The target was an M67 family peptidase from an unclassified Pedobacter, with the sequence: MNVIYINESSASAIKTSAIERFPEECCGFLWGQGNHILVTKEVKNIAGNSEEAFRVSHLDYQAAEEFADRNGLSLLGVYHSHPNSPAIPSDQDIKHAIPYFINLILSVTMFESKEIRCWHMDRKQVLENKLKIKEYGNNLNSNPAKTICG

The starting design was a 78-residue minibinder: QETLSEKIRKLIQNFKEYFQEIQKDAEEEIKEVKEKGSEISGEEEKKEIEEVREEHVEHVFKVVFRMGSRLRKLLRAQ

Computed backbone of the complex, before any changes:
């Protein structure tokens, strides 16, 4: 099972979103190259029961694939948060999994994010990946001006 | 070793099996809601079934987009 990497700024943004959306589940997309998550973006959780589930519109999925193509990236997967529950896939997460996606799940409480875990899953198997946050100073974002100080 | 045509066939077969599995899961979930019908109102039952169907259609859409993305990636790799 491959190690998945995420830069520190992306991990921090996801954690911030998870806390801000609490007690609703936040969700968003992960883009990058190979096993490196380089760009993330939160999208609207359209689930009717957004405190216990997440749902992303098919239009947002389409836009995410177009963004990847336009920017020379791959759409690697999705993330979402679990308010007051472990960072382990639920039956609903497994049921709605997309083939060939990685899934980041963040456990969050009212006051703090707890952990981020990384999964590949489908209806037949659930496999955890190692997730490593890249060191401070990596400038893999799409804004070159931000790299001048690095 | 493996030809492009064989890689494409395997990819399409994997997605066909996935579509079949999610269809079976949706049918099973609807059956479970109907088996609970004596414990919930008929109006609540109809709403739950509609939600299962809407989620299923949305999921199928997403998987179709994913299949297209994977096919394009496979074709570009040659």
């Amino acid at each position: 099972m491959n190690v998945i990497y995420i830069n520190e700024s992306s991990a921090s943004a996801i954690k911030t979103s998870a806390i801000e959306r609490f007690p609703e589940e936040c969700c968003g997309f992960l883009w990058g190259q190979g096993n490196h998550i380089l760009v993330t973006k939160e999208v609207k959780n359209i689930a009717g029961n957004s405190e216990e589930a997440f749902r992303v519109s098919h239009l947002d999925y389409q836009a995410a694939e177009e963004f990847a193509d336009r920017n020379g990236l791959s759409l690697l997967g999705v993330y979402h948060s679990h308010p007051n529950s472990p960072a382990i896939p639920s039956d609903q997460d497994i049921k709605h999994a997309i083939p060939y996606f990685i899934n980041l799940i963040l456990s969050v409480t009212m006051f703090e994010s707890k952990e981020i875990r990384c999964w590949h899953m489908d209806r037949k198997q659930v496999l955890e990946n190692k997730l490593k946050i890249k060191e401070y100073g990596n400038n893999l974002n799409s804004n070159p001006a931000k790299t001048i100080c690095g | 070793q493996e030809t492009l045509s064989e890689k494409i066939r395997k990819l399409i077969q994997n997605f066909k099996e996935y579509f079949q599995e999610i269809q079976k899961d949706a049918e099973e979930e609807i059956k479970e809601v109907k088996e609970k019908g004596s414990e919930i109102s008929g109006e609540e039952e109809k709403k739950e079934i509609e939600e299962v169907r809407e989620e299923h259609v949305e999921h199928v859409f997403k998987v179709v987009f994913r299949m297209g993305s994977r096919l394009r990636k496979l074709l570009r790799a040659q």

The site comprised a helical face of the target (His58, Tyr61, Gln62, Glu65, Asp69), the segment from Lys95 to Phe101, and a nearby loop bearing Arg123. The binder's first helix lay against target Pro99, Tyr100 and Arg123, while its second spanned the helical face and the adjoining segment. All structures and outcomes described here came from computational prediction, and none was measured. Residues belong to the binder unless marked as the target's.

## Mutant 1

Phe61→Tyr/Arg72→Asn was predicted to leave binding about the same. Tyrosine rested on target His58 as phenylalanine had, while Asn72 gave up the salt bridge to target Asp69, which therefore seemed dispensable. The starting design remained the current lead.

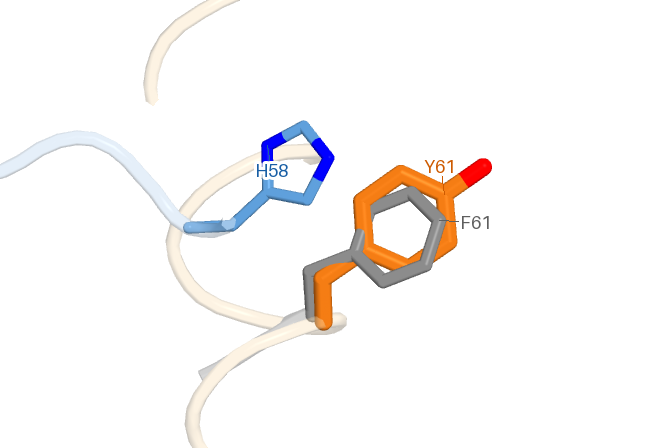
Phe61→Tyr beside target His58, with the old side chain in gray, the new in orange and target residues in blue. Only one of the repeated predictions is pictured each time, with dashes for its possible hydrogen bonds; the text goes by what most predictions agree on, which may be fewer bonds.

## Mutant 2

Phe65→Gly/Arg66→Ser/Arg70→Glu made little difference to predicted binding and was not kept. Gly65 lost contact with target Gln62, whereas Glu70 still met target Tyr100. Of the extensive network around Arg66, serine retained only a hydrogen bond to the backbone of target Pro99. New salt bridges, from Glu17 to target Lys124 and Glu58 to target Arg55, may have compensated.

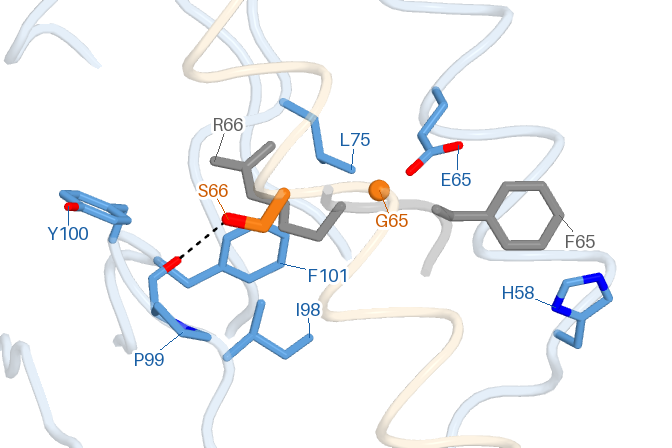
Arg66→Ser and Phe65→Gly with target His58, Glu65 and Ile98 to Phe101.

## Mutant 3

Val57→Lys/Lys62→Ile was predicted to strengthen binding and became the current lead. Neither residue at position 57 made stable contact. Ile62 gave up lysine's hydrogen bond to the backbone of target Val56 but still packed against target His58, Tyr61 and Ile98, a largely nonpolar recess that plausibly suited an uncharged side chain. Elsewhere, Glu17 paired with target Lys124, and Glu29 released target Lys95.

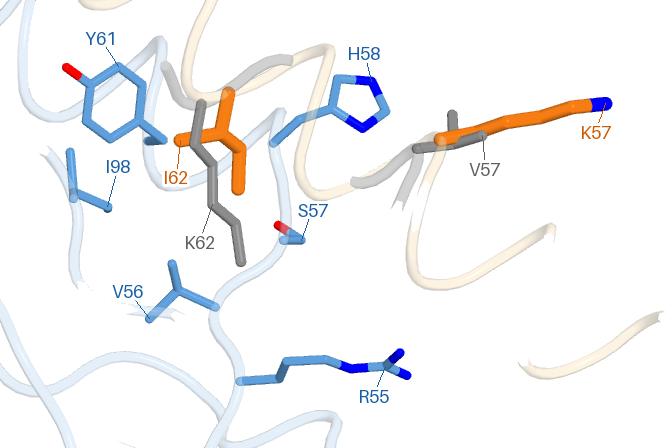
Lys62→Ile and Val57→Lys with target Val56, His58, Tyr61 and Ile98.

## Mutant 4

Phe15→Arg/Arg66→Ala was predicted to weaken binding greatly. Arg15 lost the packing on target Pro99 and Tyr100. Ala66 touched only target Ile98, having neither the reach nor the polar groups to pair with target Glu65 or the backbone of target Pro99 and Tyr100. Either loss could have been responsible.

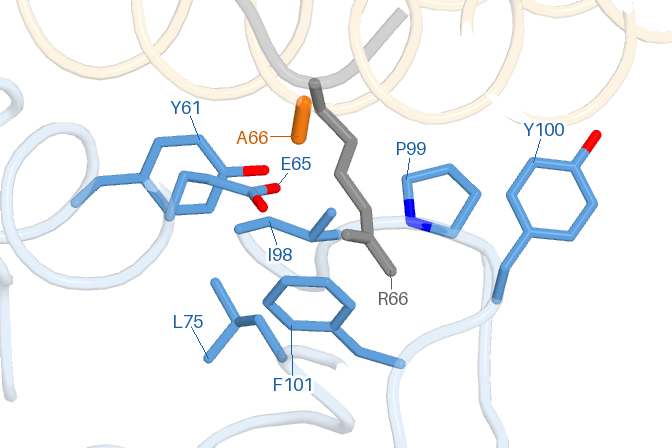
Arg66→Ala with target Tyr61, Glu65 and Ile98 to Phe101.

## Mutant 5

With Asp25→Leu/Arg70→Ala, binding was predicted to weaken. Leu25 exchanged a salt bridge with target Arg123 for packing on target Lys95, and both Ala70 and Leu11 lost contact with target Tyr100. The cost may have come from the missing charge pair, the less covered ring, or both.

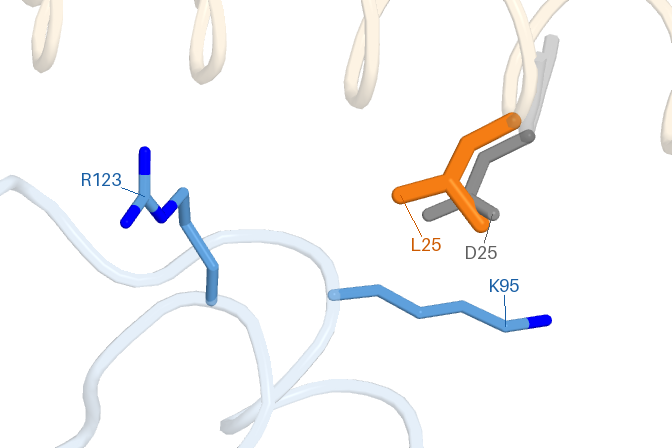
Asp25→Leu with target Lys95 and Arg123.

## Mutant 6

Phe15→Tyr/Glu55→Gln was predicted to weaken binding sharply. Tyr15 still lay on target Pro99 and Tyr100, and position 55 only grazed target Arg55 in either form. Arg66, however, lost its contact with target Tyr61 and its hydrogen bond to the backbone of target Tyr100. The added hydroxyl may have fitted poorly, although the contacts hardly explained so large an effect.

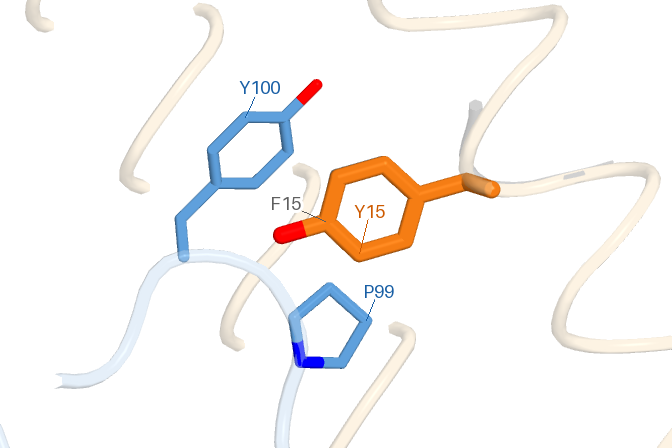
Phe15→Tyr with target Pro99 and Tyr100.

## Mutant 7

Phe15→His/Arg66→Pro was also predicted to weaken binding greatly. No reliable bound arrangement emerged, so new contacts could not be assigned. Histidine is more polar than phenylalanine, and proline probably distorted the second helix besides removing the arginine's interactions.

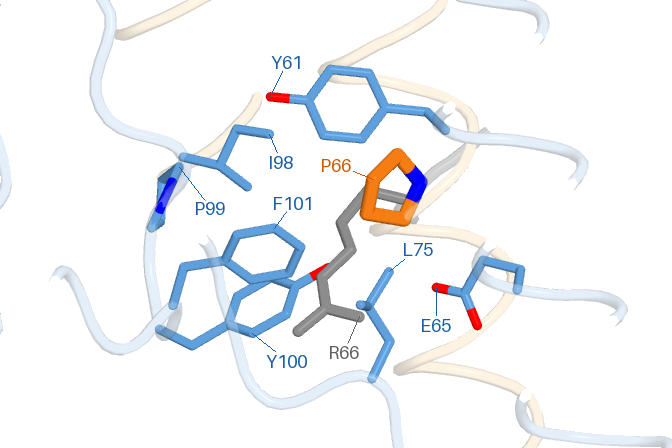
Arg66→Pro with target Tyr61, Glu65 and Ile98 to Phe101.

## Mutant 8

Asp25→Glu/Ile62→Phe weakened predicted binding. Glu25 preserved the salt bridge to target Arg123, and Phe62 added target Val56 to isoleucine's partners. Yet Glu58 lost its hydrogen bond to the backbone of target His58, and Arg66 left target Tyr61, suggesting that the larger ring crowded its neighbors.

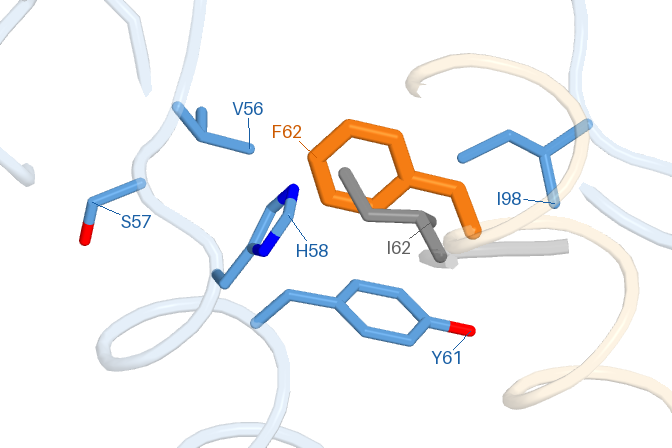
Ile62→Phe with target Val56, His58, Tyr61 and Ile98.

## Mutant 9

Predicted binding was essentially unchanged by Glu55→Gln/Phe65→Tyr/Arg70→Phe, which was not adopted. Gln55 packed on target Arg55, Tyr65 extended its contacts to target Glu65, and Phe70 took arginine's place on target Tyr100. Tolerance of Gln55 here pointed to Tyr15 as the likelier liability in mutant 6.

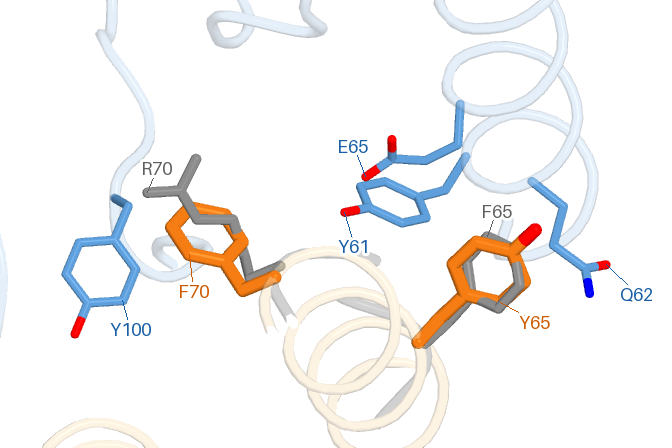
Phe65→Tyr and Arg70→Phe with target Tyr61, Gln62, Glu65 and Tyr100.

## Mutant 10

Phe61→Arg/Val63→Leu was predicted to strengthen binding and was carried forward as the current lead. The partners did not change: position 61 met target His58, and position 63 met target Pro99. The longer leucine may have fitted the proline ring more closely, but the two substitutions were not tested separately.

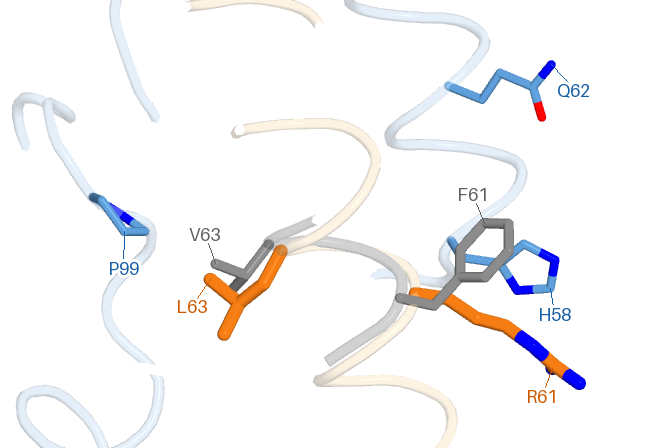
Phe61→Arg and Val63→Leu with target His58, Gln62 and Pro99.

## Mutant 11

For Phe15→Val/Arg76→Asn, the prediction was weaker binding. Valine was apparently too short to reach target Pro99 and Tyr100, although Met67 now touched that proline. Asn76 also lost the salt bridge to target Asp69, so the cost could not be assigned to position 15 alone.

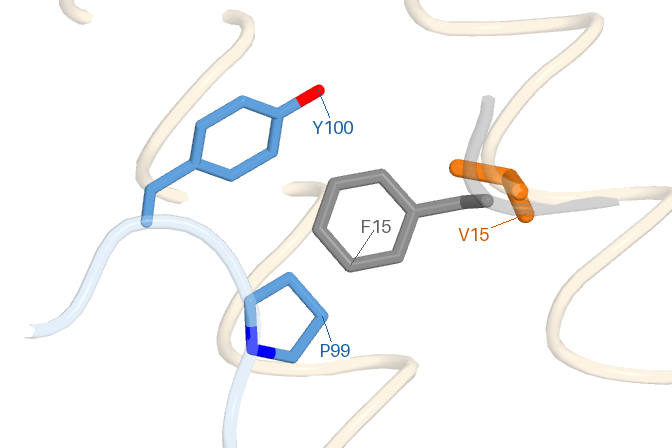
Phe15→Val with target Pro99 and Tyr100.

## Mutant 12

Glu17→Thr/Arg66→Val was predicted to weaken binding substantially. Thr17 only brushed target Lys124, with which glutamate had formed a salt bridge. Val66 kept nonpolar contact with target Ile98 and Phe101 but could supply neither the charge for target Glu65 nor arginine's hydrogen bonds to the loop backbone.

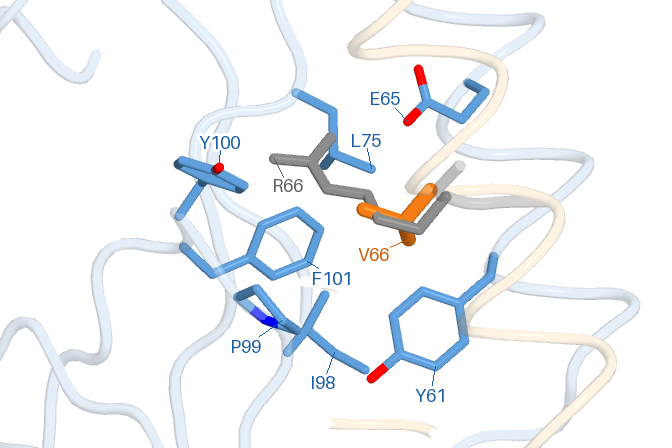
Arg66→Val with target Tyr61, Glu65 and Ile98 to Phe101.

## Mutant 13

A large loss of binding was predicted for Glu55→Lys/Arg72→Pro. Lys55 traded a salt bridge with target Arg55 for a hydrogen bond to the backbone of target Lys95, and Pro72 lost target Asp69. The binder shifted, pulling Leu11 and Asn14 from target Tyr100 and Phe15 from target Pro99. Since Asn72 had been tolerated, charge reversal or helix distortion seemed likelier causes than the missing pair at position 72.

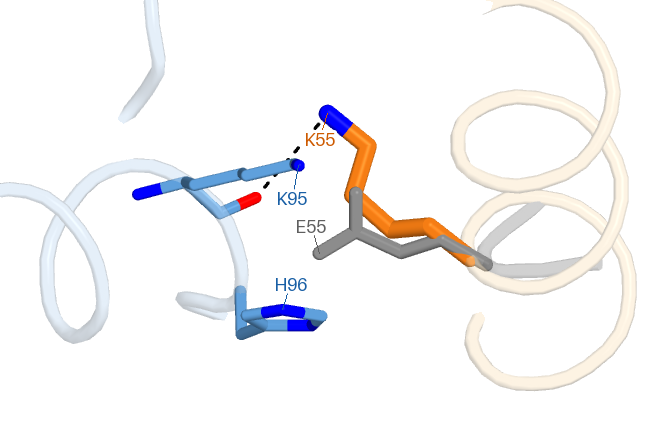
Glu55→Lys with target Lys95 and His96, the old binder superimposed on the new pose.

## Mutant 14

Tyr18→Arg/Glu58→Met/Phe65→Tyr was predicted to weaken binding. Position 18 moved from target Pro99 to target Tyr100, and Met58 packed on target His58 without glutamate's hydrogen bonds, although Tyr65 gained one to that histidine. The binder again shifted, breaking contacts at Leu11, Asn14 and Phe15. Earlier tolerance of Tyr65 cast more suspicion on the other two substitutions.

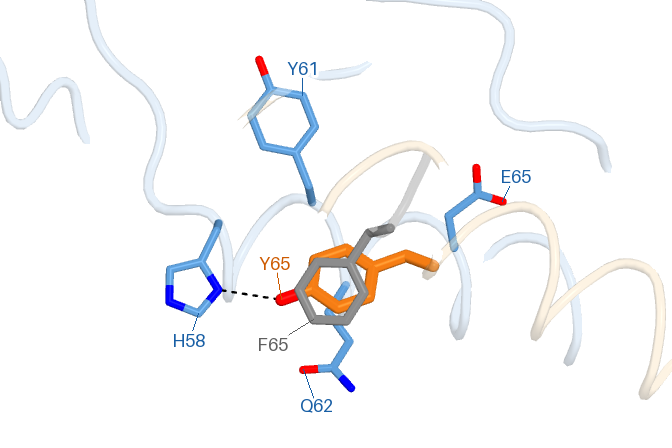
Phe65→Tyr with target His58, Tyr61, Gln62 and Glu65.

## Mutant 15

Glu58→Asn/Arg61→Leu/Ser69→Val strengthened predicted binding, and this mutant became the current lead. Asn58 retained the hydrogen bonds to target His58 and added one to the backbone of target Val56, perhaps because an amide can donate as well as accept. Leu61 stayed on target His58, while Val69 replaced a hydrogen bond to target Glu65 with packing. Their separate contributions remained unresolved.

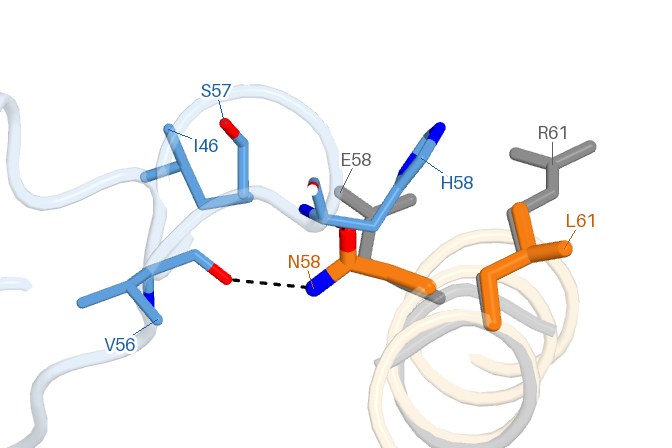
Glu58→Asn and Arg61→Leu with target Ile46, Val56, Ser57 and His58.

## Mutant 16

Tyr18→Lys/His59→Leu was predicted to bind about as well as the current lead, which was retained. Lys18 left target Pro99 but hydrogen-bonded to the backbone of target Lys95 and Ala97, possibly an even exchange. Leu59 packed on target His96 as histidine had.

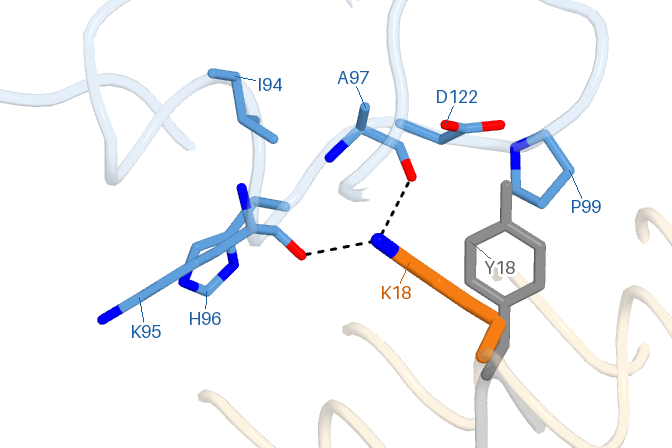
Tyr18→Lys with target Lys95, His96, Ala97 and Pro99.

## Mutant 17

Asn14→Val/Arg66→Val was predicted to weaken binding. Val14 swapped a hydrogen bond to target Tyr100 for packing on that ring and target Pro99. Val66 again lacked arginine's polar contacts, and its presence in both this mutant and mutant 12 suggested that it contributed to each decline.

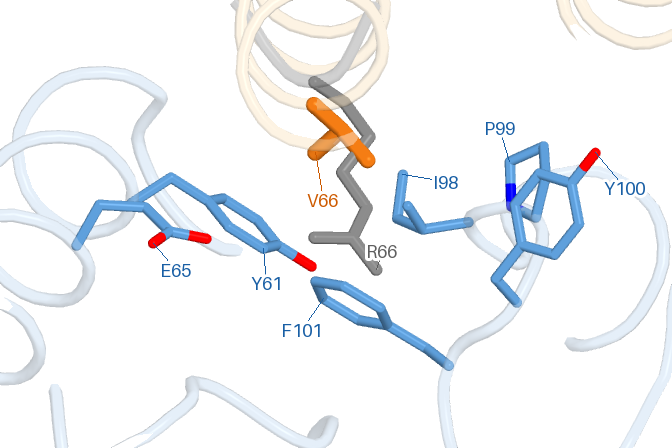
Arg66→Val with target Tyr61, Glu65 and Ile98 to Phe101.

## Mutant 18

Tyr18→Arg/Arg66→Lys severely weakened predicted binding, and no dependable pose was obtained. Lysine conserves charge but lacks the flat guanidinium group that can engage several acceptors at once. That may have mattered, although Arg18 had also accompanied the decline in mutant 14.

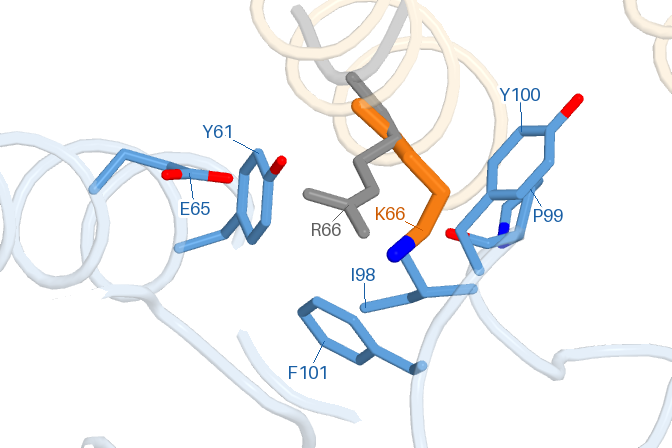
Arg66→Lys with target Tyr61, Glu65 and Ile98 to Phe101, the mutant superimposed on the earlier design's pose.

## Mutant 19

Tyr18→Lys/Gly37→Ala was predicted to weaken binding greatly. Position 37 made no lasting target contact before or after. Lys18 now lay on target Tyr100 rather than target Pro99, and the binder shifted, breaking contacts at Leu11, Asn14 and Phe15. Because Lys18 had been tolerated alongside Leu59, its effect may have depended on context, or Ala37 may have altered the binder's shape.

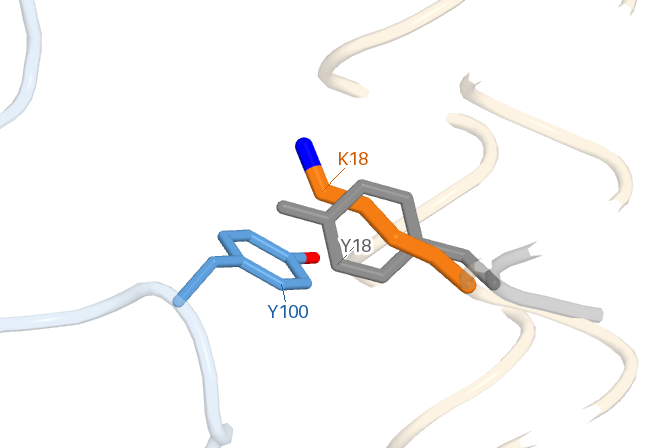
Tyr18→Lys with target Tyr100, the old binder superimposed on the new pose.

## The final design

Mutant 15 was the best design overall, predicted to bind far more strongly than the start through a confidently modelled interface. It carried Val57→Lys/Glu58→Asn/Phe61→Leu/Lys62→Ile/Val63→Leu/Ser69→Val, all in the second helix: QETLSEKIRKLIQNFKEYFQEIQKDAEEEIKEVKEKGSEISGEEEKKEIEEVREEHKNHVLILVFRMGVRLRKLLRAQ

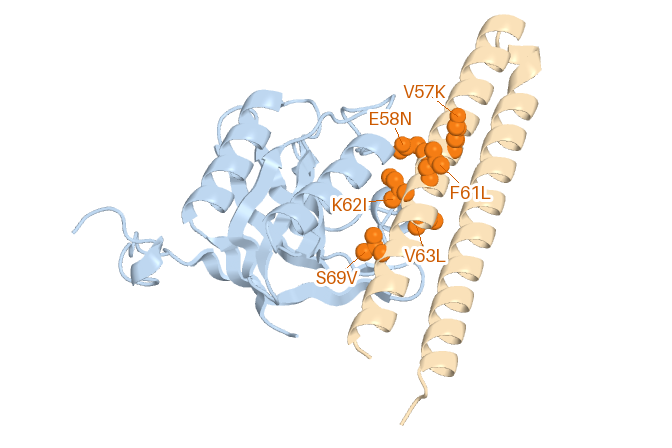
The final complex, with the target in pale blue, the binder in pale orange and side chains differing from the start as orange spheres.

The predictions favored close coverage of target Pro99 and Tyr100 by Leu11, Phe15, Tyr18 and Leu63, supported by a hydrogen bond from Asn14. They also favored Arg66, which linked target Glu65 to that loop's backbone; its replacement was tolerated only in one early mutant that gained salt bridges elsewhere. Around target His58, the preferred combination was an amide at position 58, with aliphatic side chains at 61 and 62. Acidic residues at 17, 25 and 55 complemented target Lys124, Arg123 and Arg55, whereas positions 61, 65 and 70 accepted varied side chains.

Although these substitutions were never tested singly, the predictions argued against replacing Phe15, shortening Arg66, or placing arginine at 18, lysine at 55, a bulky ring at 62 or proline within the second helix.